Q: The target is a DUF4397 domain-containing protein from the Bacteroidota/Chlorobiota group, possibly just one domain of it, and the binder is a nanobody.

Target sequence: MANTINVKQCDNELIILAYQGSASFELCRILSGNYNSVNVNINIYPGQFQGTLLLDGINIGLNGNYNIALAPGIYSLIGLCVDWGGPQACAFSLNGVGVSMITTGASIGLFAYTAPVTLTV

Starting nanobody: QVKLQESGGGLVQPGGSLRLSCASSVPVSNIITMGWYRQAPGKQRELVAGITKSGKIYYADSVKGRFTISRDDAKNTVFLQMNSLTTEDTAVYYCNAYHIEFPELGEYWGQGTQVTVSS

Here is the predicted structure of the unmutated complex.
Amino acid sequence: MANTINVKQCDNELIILAYQGSASFELCRILSGNYNSVNVNINIYPGQFQGTLLLDGINIGLNGNYNIALAPGIYSLIGLCVDWGGPQACAFSLNGVGVSMITTGASIGLFAYTAPVTLTV
Amino acid sequence: QVKLQESGGGLVQPGGSLRLSCASSVPVSNIITMGWYRQAPGKQRELVAGITKSGKIYYADSVKGRFTISRDDAKNTVFLQMNSLTTEDTAVYYCNAYHIEFPELGEYWGQGTQVTVSS
């Protein structure tokens, strides 16, 4: 089963955590400088997880396609959006469906997060 | 539940230094963001400094260059080194953390520690 995460906005940091049973791990982390553009597709394929996908766009915008290998199973994803100062932006979709953001109201730091979203590999 | 315990506040003369500590009941390396807020009498609580799980650090403009936040994973503690203090820094300083106990994101606060800068 093919799965895609598209990241359309990230100012400054998007962390996607994955949970499976009692286990948790950081699936990916996207970093972007203030006002930089982000348009990233992350394709998730069955396979051995090789550690967090880190995309560093602090100095330049991010645009491209990336891959994560992940063992077959059912995961719950939580997105976390962190601001380091300046503008705030955070948006991603899973399999073409935008994931709703919940604001913390913070002017800096963790400013938004998501409810768990199911990922089936 | 995350429990946060501040220490290190007190009375200091202008130009002096203090070091605040915030001990955590869970590994600080697993906390999403952790930091310091302060509240002076009659004012709103405001951010002072924060550190993310990945080690990114941010400061309020009013404290940049004077305050330094750091994290010690072995001691399970976040520190705020405050130098060149002025009377405008007088406030109760609160430790704050965001932590996930799946499926919930929780926000946690310490009880606060008083910092008074006075001649």

Where does the nanobody sit?

A: On several strands and their neighboring loops. There the target offers nonpolar and aromatic residues, including Y19, I78, L80, V82, W84 and I108, beside the charged E13, E26 and R29. Numbering runs sequentially along each chain, not by an antibody scheme. All structures and binding changes here are computed predictions, not observations.

Q: Round 1 combines Y58F in CDR2 with F102N in CDR3. What happens?

A: Computed binding goes down. F58 keeps the target's I108 and G109 but loses W84. F102 lies against the target's Y19, S76, I78 and P116, whereas the small, polar N102 only grazes Y19 and G21. Either loss could be responsible, and the starting design remains the current lead.

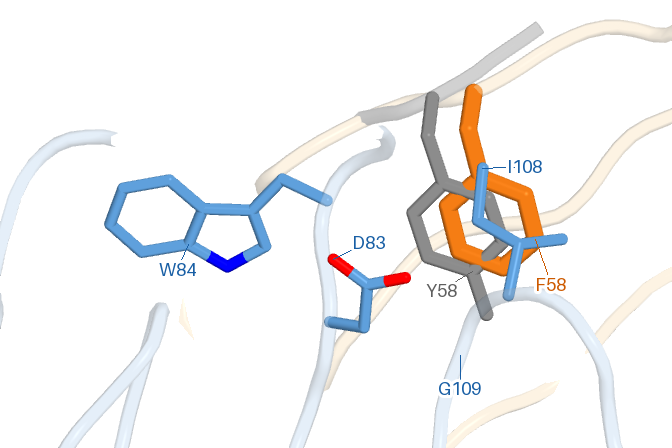
Y58F beside target residues D83, W84, I108 and G109, with the old side chain gray, the new one orange and the target's residues blue. Here and below, any dashes link polar atoms that lie close in one sampled model; the text counts only contacts that most of the models share.

Q: What about Y58W in round 2?

A: It comes out ahead in the prediction. Tryptophan keeps the tyrosine's contacts with the target's W84, I108 and G109 and adds V82, which the binder's T52 now touches too. The larger ring probably covers this nonpolar patch more fully. W58 is carried forward.

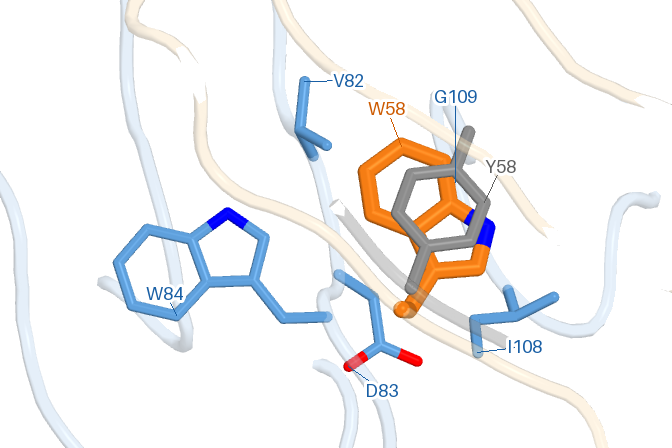
Y58W with target residues V82, W84, I108 and G109.

Q: Round 3 pairs K56F in CDR2 with F102N. How does that fare?

A: It underperforms badly in silico and is dropped. F56 touches the target's W84 as lysine does, but N102 holds none of the phenylalanine's contacts, and the binder's I100 loses the target's L80. Lost CDR3 packing is a plausible cause, though this round cannot separate the two mutations.

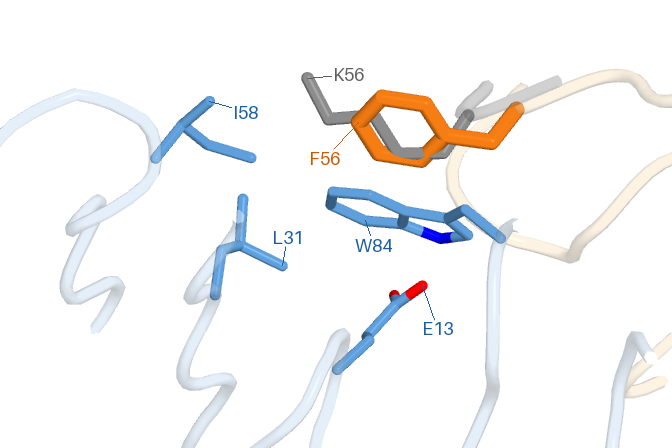
K56F with target residues E13, L31, I58 and W84.

Q: And E101P, in CDR3, for round 4?

A: It is predicted to be severely damaging, so E101 stays. Neither residue has a lasting target contact. The binder's I100 gains a backbone hydrogen bond to the target's Y19, and its T52 loses the target's V82, which hardly explains so large a drop. Proline may restrict the loop's shape.

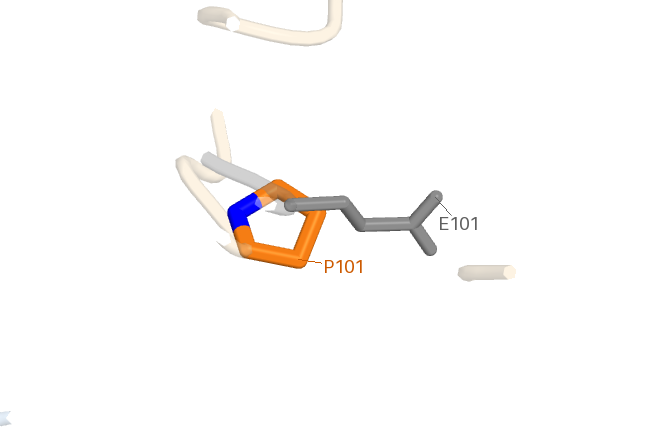
E101P, with no target residue close enough to draw.

Q: Round 5 is K56F alone. What is the result?

A: It comes out behind in the prediction and is set aside. The ring keeps the target's W84 and adds L31 and I58, so the contacts do not explain the decline. The drop is smaller than in round 3, suggesting that F102N adds harm there.

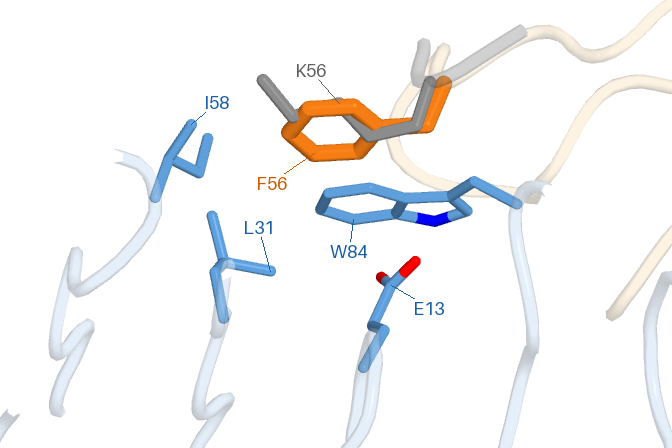
K56F near target residues E13, L31, I58 and W84.

Q: What does W58F do in round 6?

A: Computed binding goes down, and the current lead keeps W58. Phenylalanine still meets the target's W84, I108 and G109 but misses V82. The binder's T52 also loses that valine, and its S54 stops resting against the target's R29. The reach of the larger ring seems to matter.

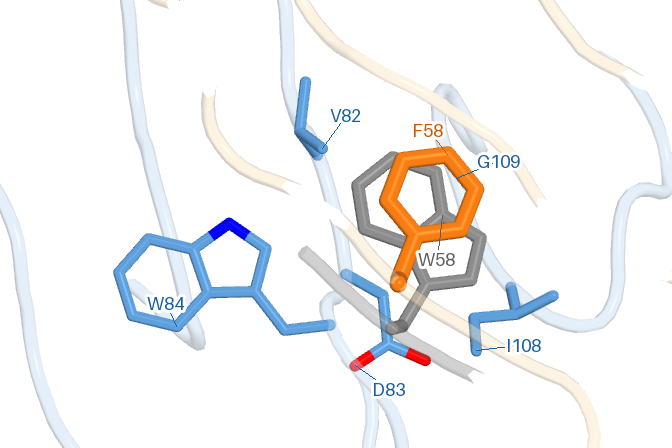
W58F with target residues V82, W84, I108 and G109.

Q: Round 7 brings F102T and L105Y, both in CDR3. What follows?

A: The pair underperforms by a wide margin in silico and is discarded. In the current lead, F102 covers the target's Y19, S76, I78 and P116, while L105 meets its L110 and Y113. The variant cannot be placed reliably on the target, so its contacts are unknown, and neither mutation can be blamed alone.

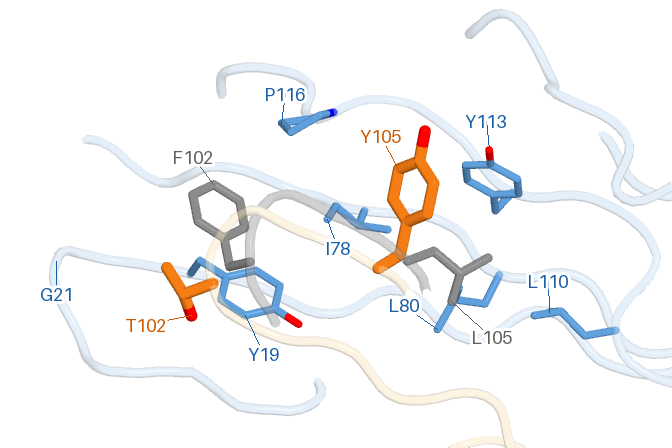
F102T and L105Y laid onto the earlier design's pose, near target residues Y19, I78, L80, L110, Y113 and P116.

Q: How does T52N, in CDR2, do in round 8?

A: It is predicted to be damaging and is not kept. Asparagine trades threonine's contact with the target's V82 for a hydrogen bond to its E13. Meanwhile the binder's S54 loses a hydrogen bond to that glutamate and its packing against the target's R29, and the binder's T33 leaves the valine. The longer side chain may displace its neighbors.

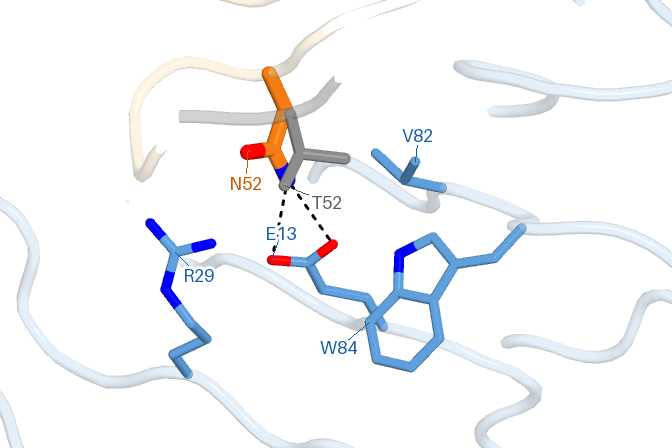
T52N with target residues E13, R29, V82 and W84.

Q: Round 9 combines T52S and K56F. Where does that land?

A: Ahead in the prediction, and both mutations join the current lead. S52 swaps the target's V82 for a hydrogen bond to E13, while the binder's S54 keeps its own bonds. F56 spans the target's L31, I58 and W84, and the binder's I32 and K53 gain the target's L110 and I15, respectively. Since K56F alone falls behind, T52S makes the difference in this pairing, perhaps because serine reaches the glutamate without crowding the loop. Its effect without F56 is unknown.

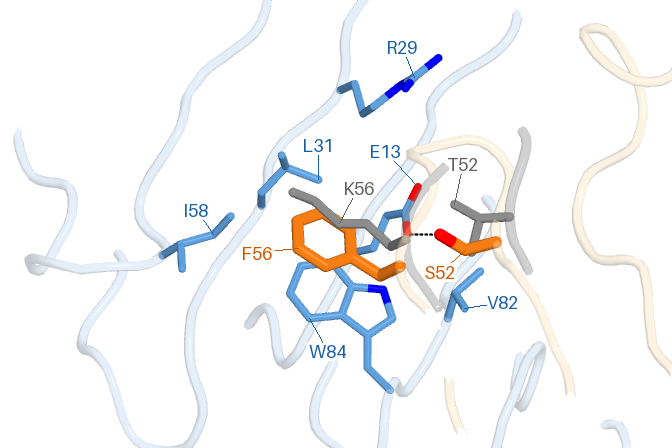
T52S and K56F with target residues E13, R29, L31, I58, V82 and W84.

Q: What about N30R, in CDR1, for round 10?

A: Computed binding is essentially unchanged, and N30 stays. Asparagine has no stable partner, while arginine forms a hydrogen bond to the target's S24. A bond at the rim may do little more than replace one with water.

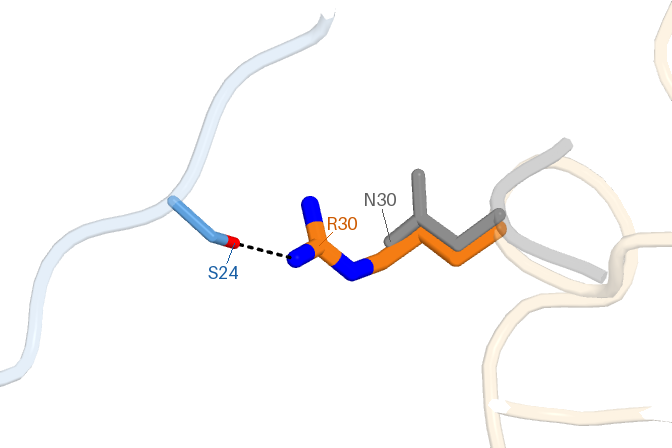
N30R with target residue S24.

Q: Round 11 is S54A, in CDR2. How does it compare?

A: It is predicted to be tolerated, with no gain, so the current lead stands. Alanine still rests against the target's R29 but gives up serine's hydrogen bonds to E13 and R29, and the binder's K53 loses the target's I15. Those bonds apparently contribute little on balance.

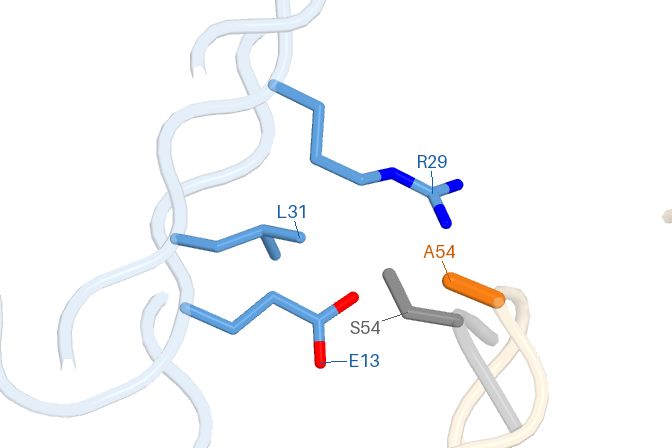
S54A with target residues E13, R29 and L31.

Q: And S54E in round 12?

A: This one underperforms in silico, so serine stays. Glutamate replaces serine's hydrogen bonds with a salt bridge to the target's R29, but sits near its negative E13 and E26. The binder's I32, S52 and K53 also lose contacts. Repulsion probably outweighs the new bridge.

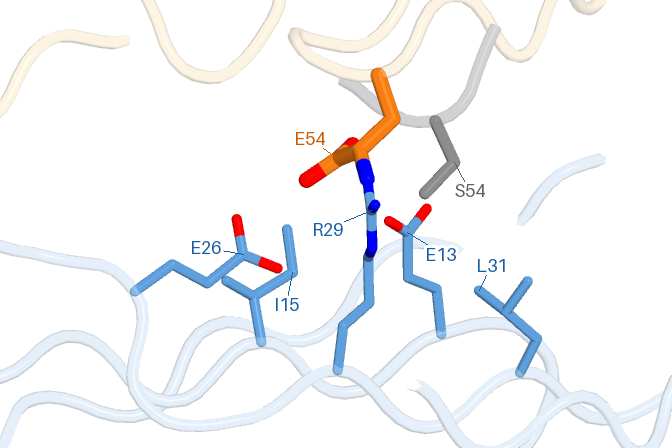
S54E with target residues E13, I15, E26, R29 and L31.

Q: Round 13 makes I100V in CDR3. What happens?

A: Computed binding goes up, and V100 enters the current lead. Valine keeps the target's L17, Y19 and L80 and lets go of I78. The binder's I32, K53 and L105 gain the target's I15, R29 and L80, respectively, although its F56 and P103 slip from the target's L31 and P116. A smaller side chain may let the surrounding loops settle better.

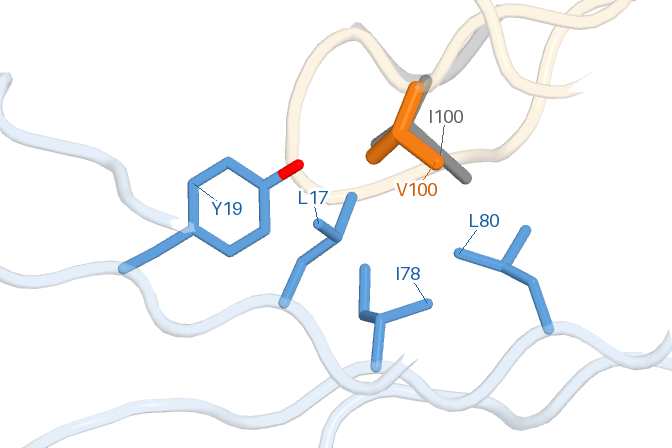
I100V with target residues L17, Y19, I78 and L80.

Q: Round 14 pairs K53A in CDR2 with P103M in CDR3. What is the outcome?

A: The pair comes out behind in the prediction, and neither is kept. Alanine loses lysine's salt bridge to the target's E26 and its contact with I15, and only brushes R29. Methionine leans on the target's Y19 and I78, where proline merely skims I78 and P116, but the binder's F102 loses that tyrosine. Hydrogen bonds from the binder's S52 and S54 backbone to the target's E13 also go. Either mutation could be at fault.

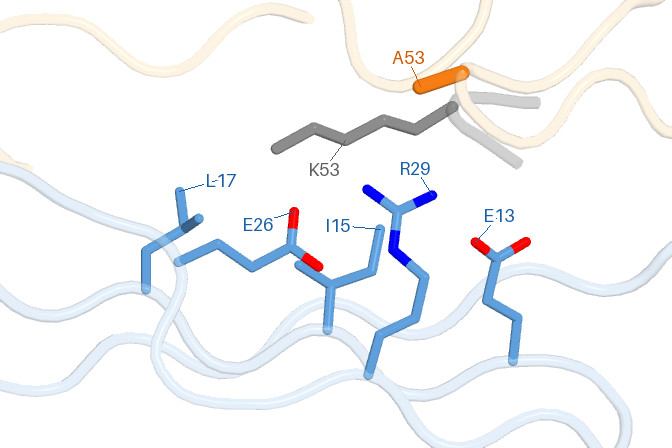
K53A with target residues E13, I15, L17, E26 and R29.

Q: What does W58Y give in round 15?

A: Computed binding goes down, so W58 remains. Like phenylalanine, tyrosine keeps the target's W84, I108 and G109 but misses V82, again suggesting that reach matters. The binder's framework residue L47 gains the target's I108, while its I32 and K53 lose some packing.

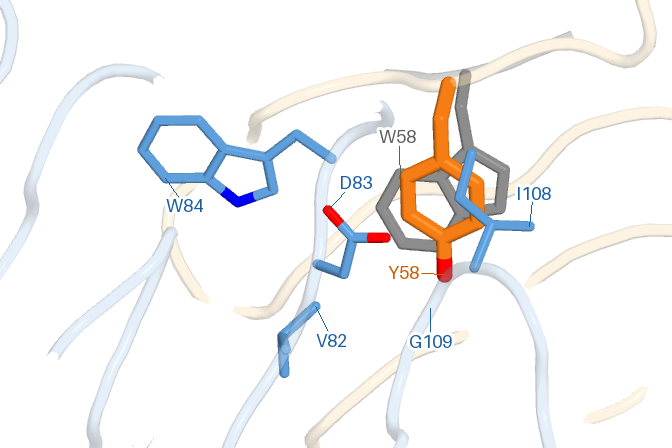
W58Y with target residues V82, W84, I108 and G109.

Q: How about S54R in round 16?

A: It is predicted to be damaging and is dropped. Arginine exchanges serine's hydrogen bonds for a salt bridge to the target's E26, but presses against its positive R29. The binder's I32 and K53 lose packing, although L47, F56 and Y98 gain some. As with glutamate, a long charged side chain seems ill suited to this patch of mixed charges.

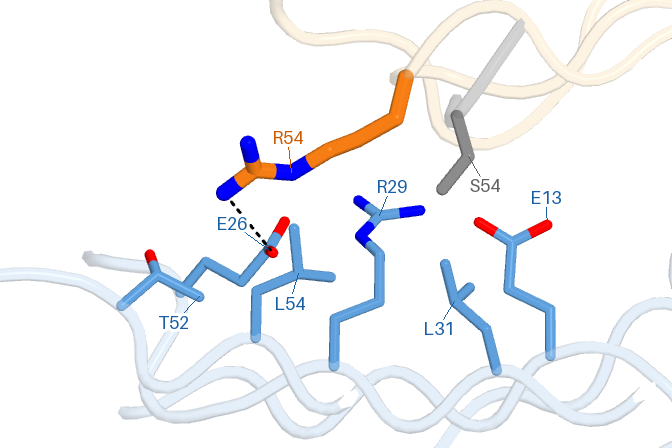
S54R with the target's E13, E26, R29 and L31.

Q: Which design is best overall?

A: The one from round 13, carrying T52S, K56F, Y58W and I100V. It far outperforms the start in silico, and its interface is predicted with confidence.

Its sequence: QVKLQESGGGLVQPGGSLRLSCASSVPVSNIITMGWYRQAPGKQRELVAGISKSGFIWYADSVKGRFTISRDDAKNTVFLQMNSLTTEDTAVYYCNAYHVEFPELGEYWGQGTQVTVSS

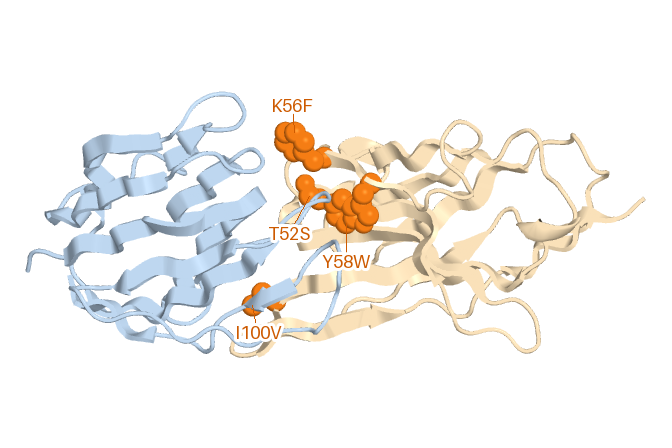
The whole final complex, with the target pale blue, the binder pale orange and the side chains that differ from the start as orange spheres.

Q: So what does this target want from a binder?

A: In CDR2, the predictions favor tryptophan at 58, spanning the target's V82, W84, I108 and G109. They favor serine at 52, bonded to the target's E13, together with phenylalanine at 56 against its I58 and W84. Binder position 54 does best small and uncharged, as serine or alanine. K53 bridges to the target's E26 and looks worth keeping, though no round isolates it.

In CDR3, they favor nonpolar side chains: valine over isoleucine at 100, against the target's L17, Y19 and L80, and probably F102 and L105, which change only in paired mutations.

They disfavor smaller rings at binder position 58, asparagine at 52, F56 alongside T52, long charged residues at 54, proline at 101 and, less certainly, small polar residues at 102. An added hydrogen bond or salt bridge is not enough to raise predicted binding, especially when neighboring contacts are lost.